Q: What are the starting sequences, and how does the binder sit?

A: The target is a nuclear transport factor 2 family protein from Actinomycetota: MSDELAIRNVVARLAMLSDGGDLEEYVDLFTDDARWDMPGGELQGRDNLLAGAIERRAAGTVGPGSNTRHVIATQTVEVDGDEAVSDAYWQFWVNTATEPSIALFGTYRDRLVRTGGGWKLAHRTIAFG

The starting 63-residue minibinder is: MTKKDEKELERLLKGVAAFYKEFKNDEGLEAGLKVAEVIAKSPKVKKVFRELREEVRRRIASQ

Here is the predicted structure of the unmutated complex.
Amino acid sequence: MSDELAIRNVVARLAMLSDGGDLEEYVDLFTDDARWDMPGGELQGRDNLLAGAIERRAAGTVGPGSNTRHVIATQTVEVDGDEAVSDAYWQFWVNTATEPSIALFGTYRDRLVRTGGGWKLAHRTIAFG
Amino acid sequence: MTKKDEKELERLLKGVAAFYKEFKNDEGLEAGLKVAEVIAKSPKVKKVFRELREEVRRRIASQ
Repeated sequence: MSDELAIRNVVARLAMLSDGGDLEEYVDLFTDDARWDMPGGELQGRDNLLAGAIERRAAGTVGPGSNTRHVIATQTVEVDGDEAVSDAYWQFWVNTATEPSIALFGTYRDRLVRTGGGWKLAHRTIAFG
Repeated sequence: MTKKDEKELERLLKGVAAFYKEFKNDEGLEAGLKVAEVIAKSPKVKKVFRELREEVRRRIASQ
């Protein structure tokens, strides 16, 4: 499997695991000190990223039964040795079991690193719009 | 507003709170309110979230 294909699979699996998978598998796709940057805020470390995913599921806005889904759309990947950057558009769909519609659009700029366990997310910059 | 409307409002506000807690800014708050507005089934509940979202958008634009 090419590095680009493996990286595209990591980005896709992050969305699928967040939406409906095992959150321990979800968090394992991050490095230990992975960082999310968002407008006005940041999260750092697997524990904080896991806590956020658990909270979104408990609120019912993401996960099984929520009728929501993240869709990764247009994407480019640039690989440089053991590091890579993925840029992607994402869509957050709601009412997916009835009259599905896009509630949010955004972008991910992801930095990934090659590890003994495969490519993992080290830094995600999230933007809306 | 009916009791059903109030229950829907409470449930969706928990989702908005999750967005705000994670992003801790007006952009995250606006995003959570948009999701709530789109999901809400009651027209009255949709209106509440639309008005809150418009107020937050005005605050963002004034920054």

All structures and binding changes here come from computational modelling, not measurement.

Two binder helices and their connecting loop meet the target. Binder Phe19, Phe23, Ala31, Lys34, Val35, Val38 and Ile39 cover a hydrophobic strand surface comprising target Met38, Phe92, Val94, Ala103, Leu104 and Phe128. Binder Asn25 and Glu27 touch the target's Pro39 loop, while binder Lys21 and Glu22 form salt bridges with target Glu55 and Arg56. Each trial is compared with the best design so far, the template.

Q: Briefly: Phe23His with Glu27His, and binding?

A: Predicted binding is greatly impaired, and no reliable pose emerges. In the binder's loop, Phe23 lay against target Met38 and Phe128. Polar histidine may suit that greasy patch poorly, though the substitutions are not separated.

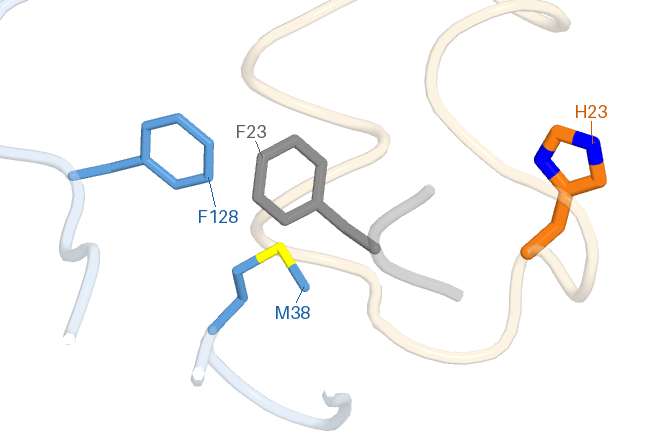
Phe23His overlaid on the earlier pose near target Met38 and Phe128, with the old side chain gray, the new orange and target residues blue. Here and below, any dashes link polar atoms that lie close in one sampled model; the text follows the consensus of the predictions, so the two can differ.

Q: Does the Gly15Leu, Lys21Asn, Glu22Phe version improve on the template?

A: No, predicted binding is on a par. The binder's first helix gives up both salt bridges, but its Phe22 gains target Trp36, Met38 and Leu43, perhaps compensating. Binder Leu15 only grazes target Thr61.

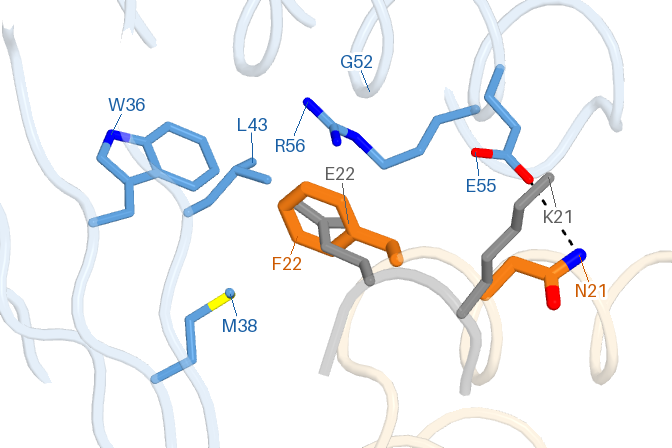
Glu22Phe and Lys21Asn near target Trp36, Met38, Leu43, Glu55 and Arg56.

Q: Is Lys24Pro with Lys34Arg predicted to bind less well?

A: No, better binding is predicted, and this becomes the template. Binder Pro24 settles against target Gly40 and may stiffen the loop. In the binder's second helix, Arg34 gives up target Leu104 but hydrogen-bonds to the target's Ala103 backbone. Together these apparently outweigh binder Asn25's lost hydrogen bond.

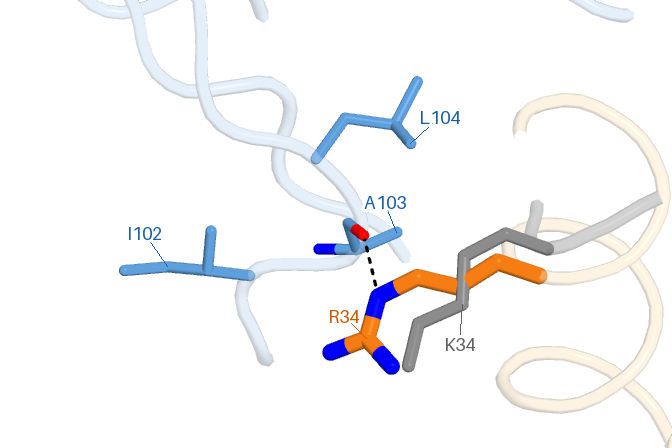
Lys34Arg beside target Ile102, Ala103 and Leu104.

Q: How do Phe19Trp and Glu27Arg alter the interaction?

A: The modelled interaction is greatly diminished, leaving no trustworthy pose. Binder Phe19 rested on target Thr61 and Leu104, where tryptophan may be too bulky. Reversing the charge at binder position 27, at the interface's edge, could also matter.

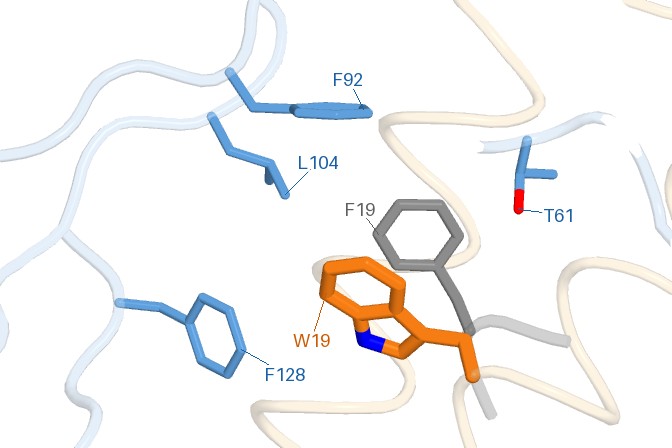
Phe19Trp among target Thr61, Phe92, Leu104 and Phe128.

Q: How should Phe23Lys, Glu27Met and Ala31Val together be ranked?

A: Far below the template in predicted binding, without a dependable pose. Lysine brings charge where binder Phe23 covered target Met38, Pro39 and Phe128. Valine may also crowd binder Ala31's place against target Leu104 and Phe128.

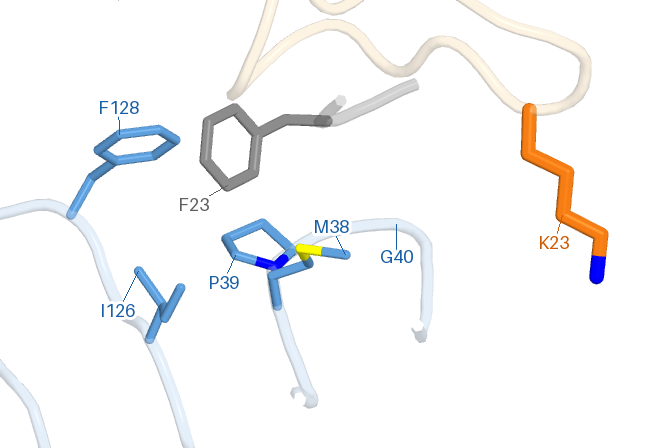
Phe23Lys overlaid on the earlier pose near target Met38, Pro39 and Phe128.

Q: Do Glu22Phe and Ala31Tyr tend to improve or spoil predicted binding?

A: They are predicted to spoil it. Binder Phe22 again trades a salt bridge for hydrophobic packing. Binder Tyr31 keeps alanine's partners, but binder Phe19 loses target Thr61 and Leu104, suggesting that the added bulk displaces it.

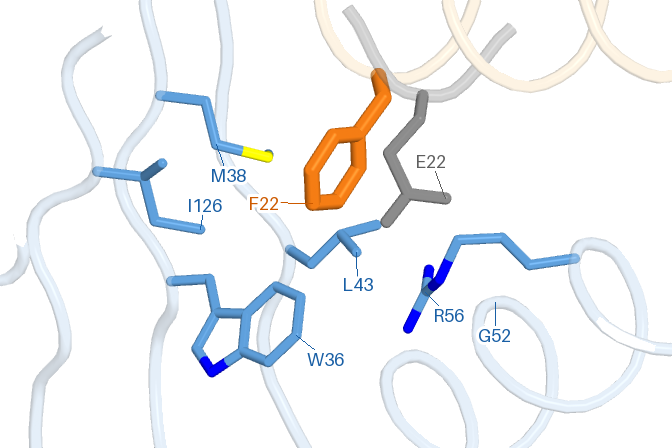
Glu22Phe near target Trp36, Met38, Leu43 and Arg56.

Q: Briefly: Phe19Tyr with Glu27Gln?

A: Predicted binding is impaired. Both residues keep their contacts, and binder Asn25 regains its hydrogen bond to target Pro39's backbone, so the contacts do not explain the decline.

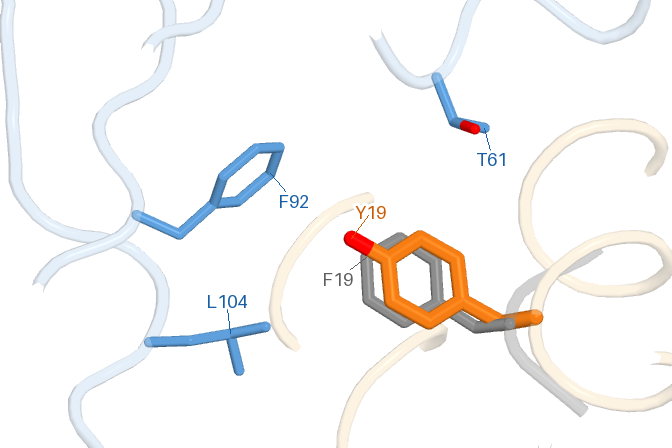
Phe19Tyr beside target Thr61, Phe92 and Leu104.

Q: Is the Asn25Pro, Val38Lys version predicted to bind better than the template?

A: No, computed binding declines. Binder Lys38 keeps target Val94, adds target Ala103 and makes a backbone hydrogen bond with target Asn95. However, binder Pro25 loses most of asparagine's contact with the target's Pro39 loop, and consecutive prolines may overconstrain the binder.

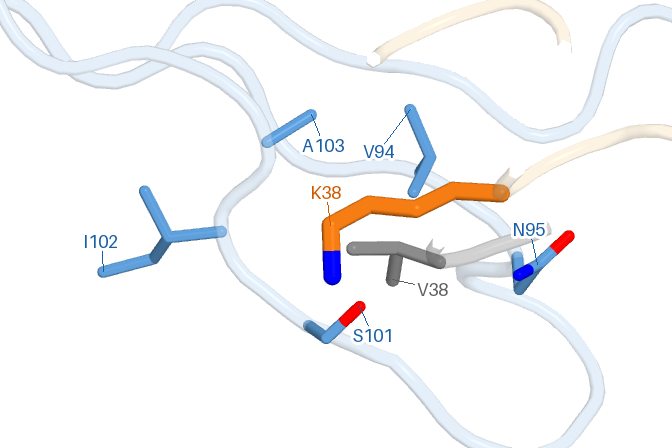
Val38Lys beside target Val94, Asn95 and Ala103.

Q: Would Asn25Tyr with Val35Ile be expected to bind less well?

A: Yes, weaker binding is predicted. Binder Ile35 retains valine's partners, target Phe92 and Leu104. Binder Tyr25 reaches target Phe128, but binder Phe19 and Pro24 lose packing, perhaps because the large ring shifts the loop.

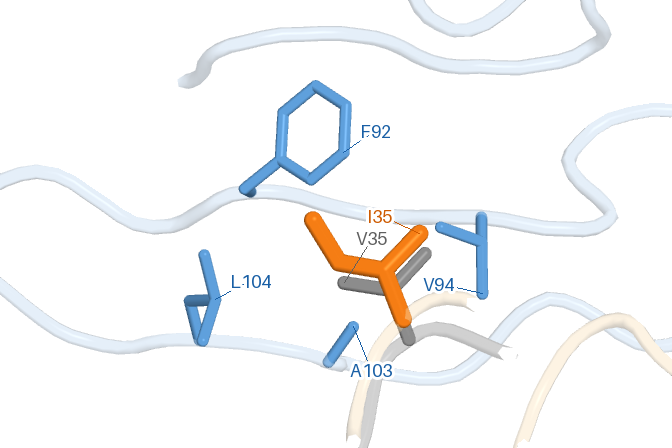
Val35Ile beside target Phe92, Val94 and Leu104.

Q: How do Phe19Tyr and Ala31Leu alter the interaction?

A: It is greatly diminished in the prediction, with no credible pose. Binder Phe19 and Ala31 both touched target Leu104. Tyr19 retained a pose earlier, so crowding by Leu31 is a plausible cause.

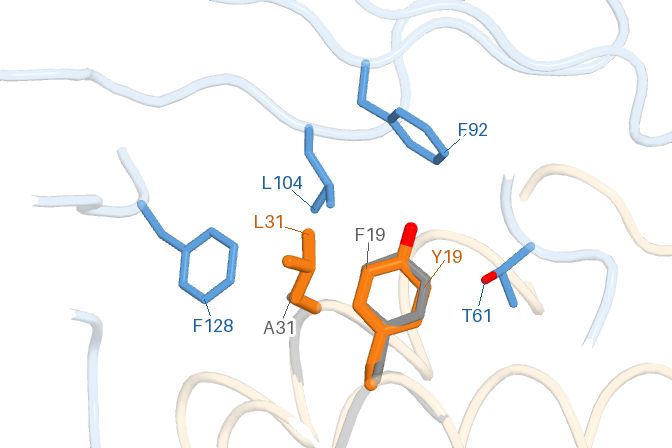
Ala31Leu and Phe19Tyr overlaid on the earlier pose near target Leu104 and Phe128.

Q: Where does the Lys21Arg, Glu27Ile, Ile39Val variant rank?

A: Far below the template in predicted binding, and its placement is uncertain. Arginine could in principle preserve the bridge to target Glu55, valine offers target Val94 less surface, and isoleucine removes a binder charge. No single cause is evident.

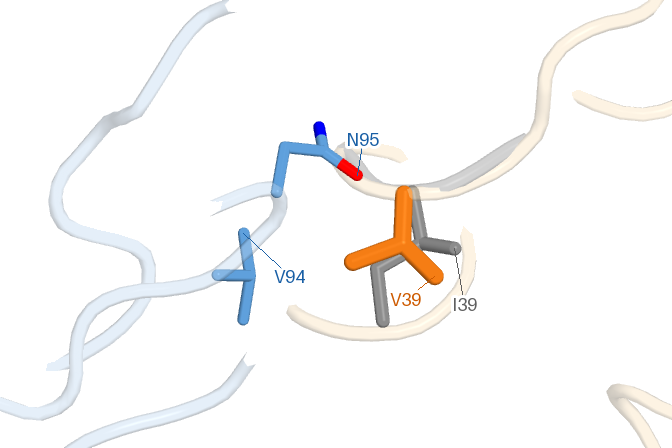
Ile39Val overlaid on the earlier pose near target Val94 and Asn95.

Q: Do Val35Ile and Val38Lys together improve or spoil modelled binding?

A: They are predicted to improve it, giving a new template. Binder Ile35 sets a larger hydrophobic group against target Phe92 and Leu104, while binder Lys38 again engages target Val94, Ala103 and Asn95. Binder Phe19 exchanges target Thr61 for Phe128. The earlier losses with these substitutions may reflect the accompanying Asn25 changes, or the two may need each other.

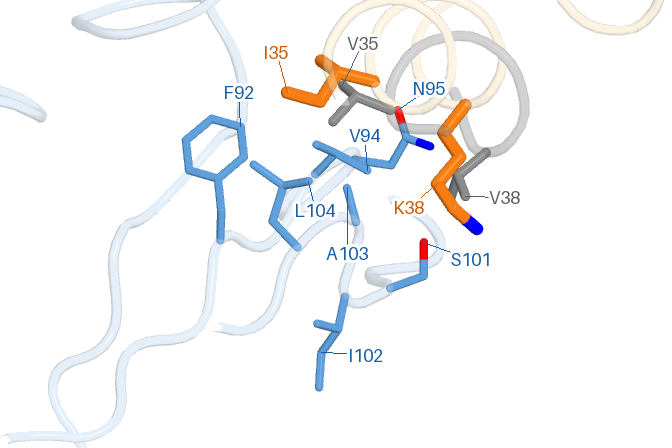
Val38Lys and Val35Ile along target Phe92, Val94, Asn95, Ala103 and Leu104.

Q: Briefly: Phe19Glu, Pro24Lys and Ile35Val?

A: They impair predicted binding. Binder Glu19 abandons target Leu104 and Phe128 and merely brushes target Arg56, as might be expected of a charge replacing a hydrophobic ring. Binder Lys24 loosens contact with target Gly40, while binder Val35 keeps the same partners.

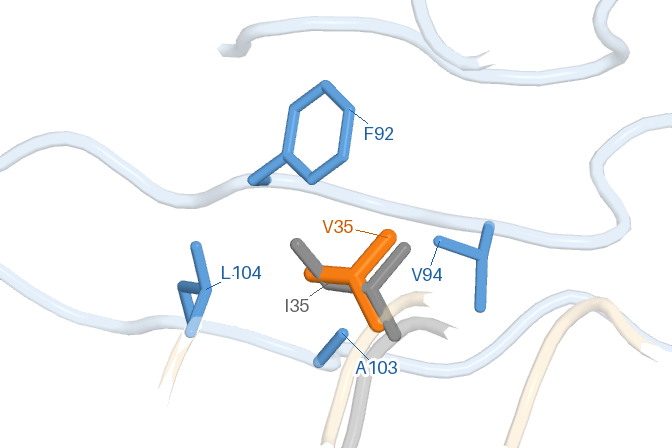
Ile35Val beside target Phe92, Val94 and Leu104.

Q: Does the Glu22Ile, Phe23Tyr, Asn25Gly version improve on the template?

A: Yes, predicted binding improves greatly, and all three carry forward. Binder Ile22 swaps the salt bridge for packing on target Met38 and Phe128, plus a backbone-to-backbone hydrogen bond with target Gly40. Binder Tyr23 moves from target Met38 to Pro39, keeping Phe128. Binder Gly25 loses asparagine's hydrogen bond but may let the loop settle, as binder Pro24 gains target Pro39. Binder Arg11 also reaches target Ala59. The credit cannot be divided.

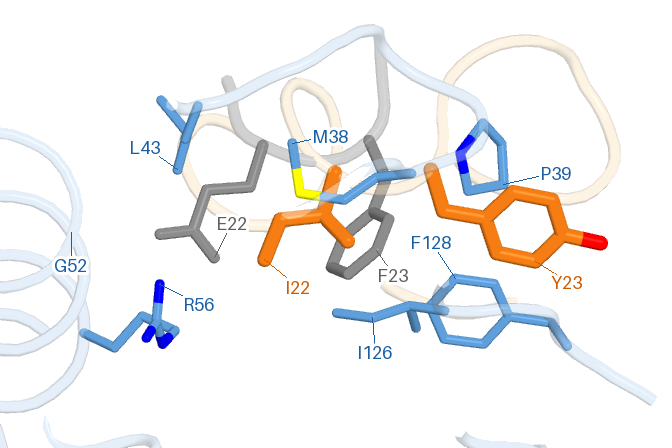
Glu22Ile and Phe23Tyr near target Met38, Pro39, Arg56 and Phe128.

Q: Is Ile22Asp with Ile35Val predicted to bind less well?

A: Yes, much weaker binding is predicted. Binder Asp22 restores a salt bridge to target Arg56 but forfeits isoleucine's packing and backbone hydrogen bond, and binder Arg11 loses target Ala59. Binder Val35 keeps its partners, so position 22 is the likelier cause.

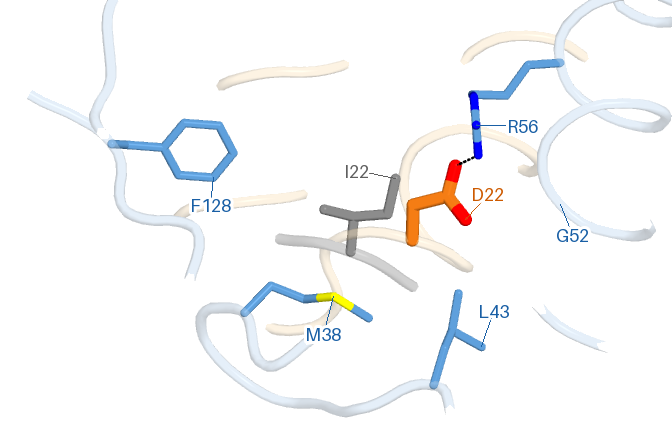
Ile22Asp near target Met38, Arg56 and Phe128.

Q: How do Phe19Leu, Arg34His and Ile35Leu alter the interaction?

A: The computed interaction is diminished. Binder His34, shorter than arginine, loses the packing and hydrogen bond at target Ala103. Binder Leu35 trades target Leu104 for Val94, while binder Leu19 keeps its partners with less surface.

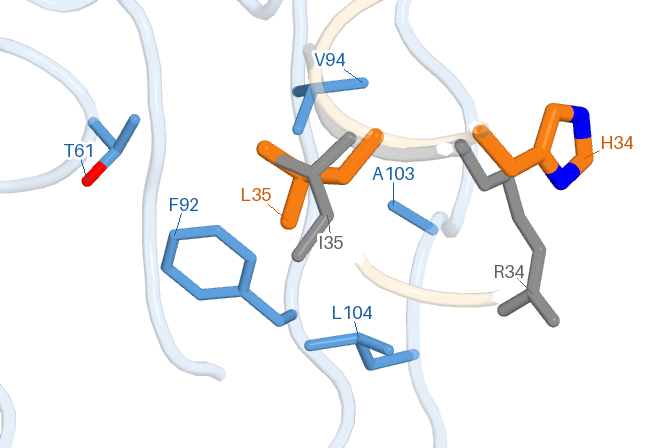
Ile35Leu and Arg34His near target Phe92, Val94, Ala103 and Leu104.

Q: Which design is best overall?

A: The one carrying Glu22Ile, Phe23Tyr, Lys24Pro, Asn25Gly, Lys34Arg, Val35Ile and Val38Lys, with a confidently modelled interface and far better predicted binding than the start: MTKKDEKELERLLKGVAAFYKIYPGDEGLEAGLRIAEKIAKSPKVKKVFRELREEVRRRIASQ

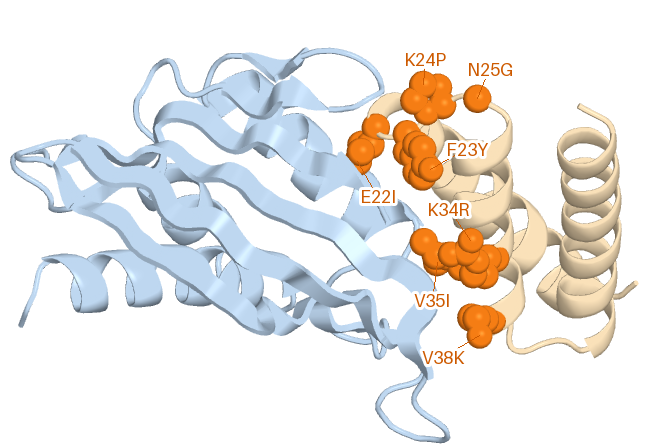
The final complex, with target pale blue, binder pale orange and side chains differing from the start as orange spheres.

Q: What does this target want from a binder?

A: The predictions favor hydrophobic cover of its strands: binder Phe19 on target Leu104 and Phe128, Ile22 on Met38 and Phe128, Ile35 on Phe92 and Leu104, and Ile39 on Val94. They favor a binder loop with an aromatic residue at 23, proline at 24 and glycine at 25 beside target Pro39 and Gly40. Long binder side chains, Arg34 and Lys38, engage target Ala103 and Asn95, while binder Lys21 pairs with target Glu55.

They disfavor enlarging binder Ala31, replacing Phe19 or Glu27, histidine or lysine at 23, and giving up packing at 22 for a salt bridge. Because the substitutions always came in groups, each preference remains an inference.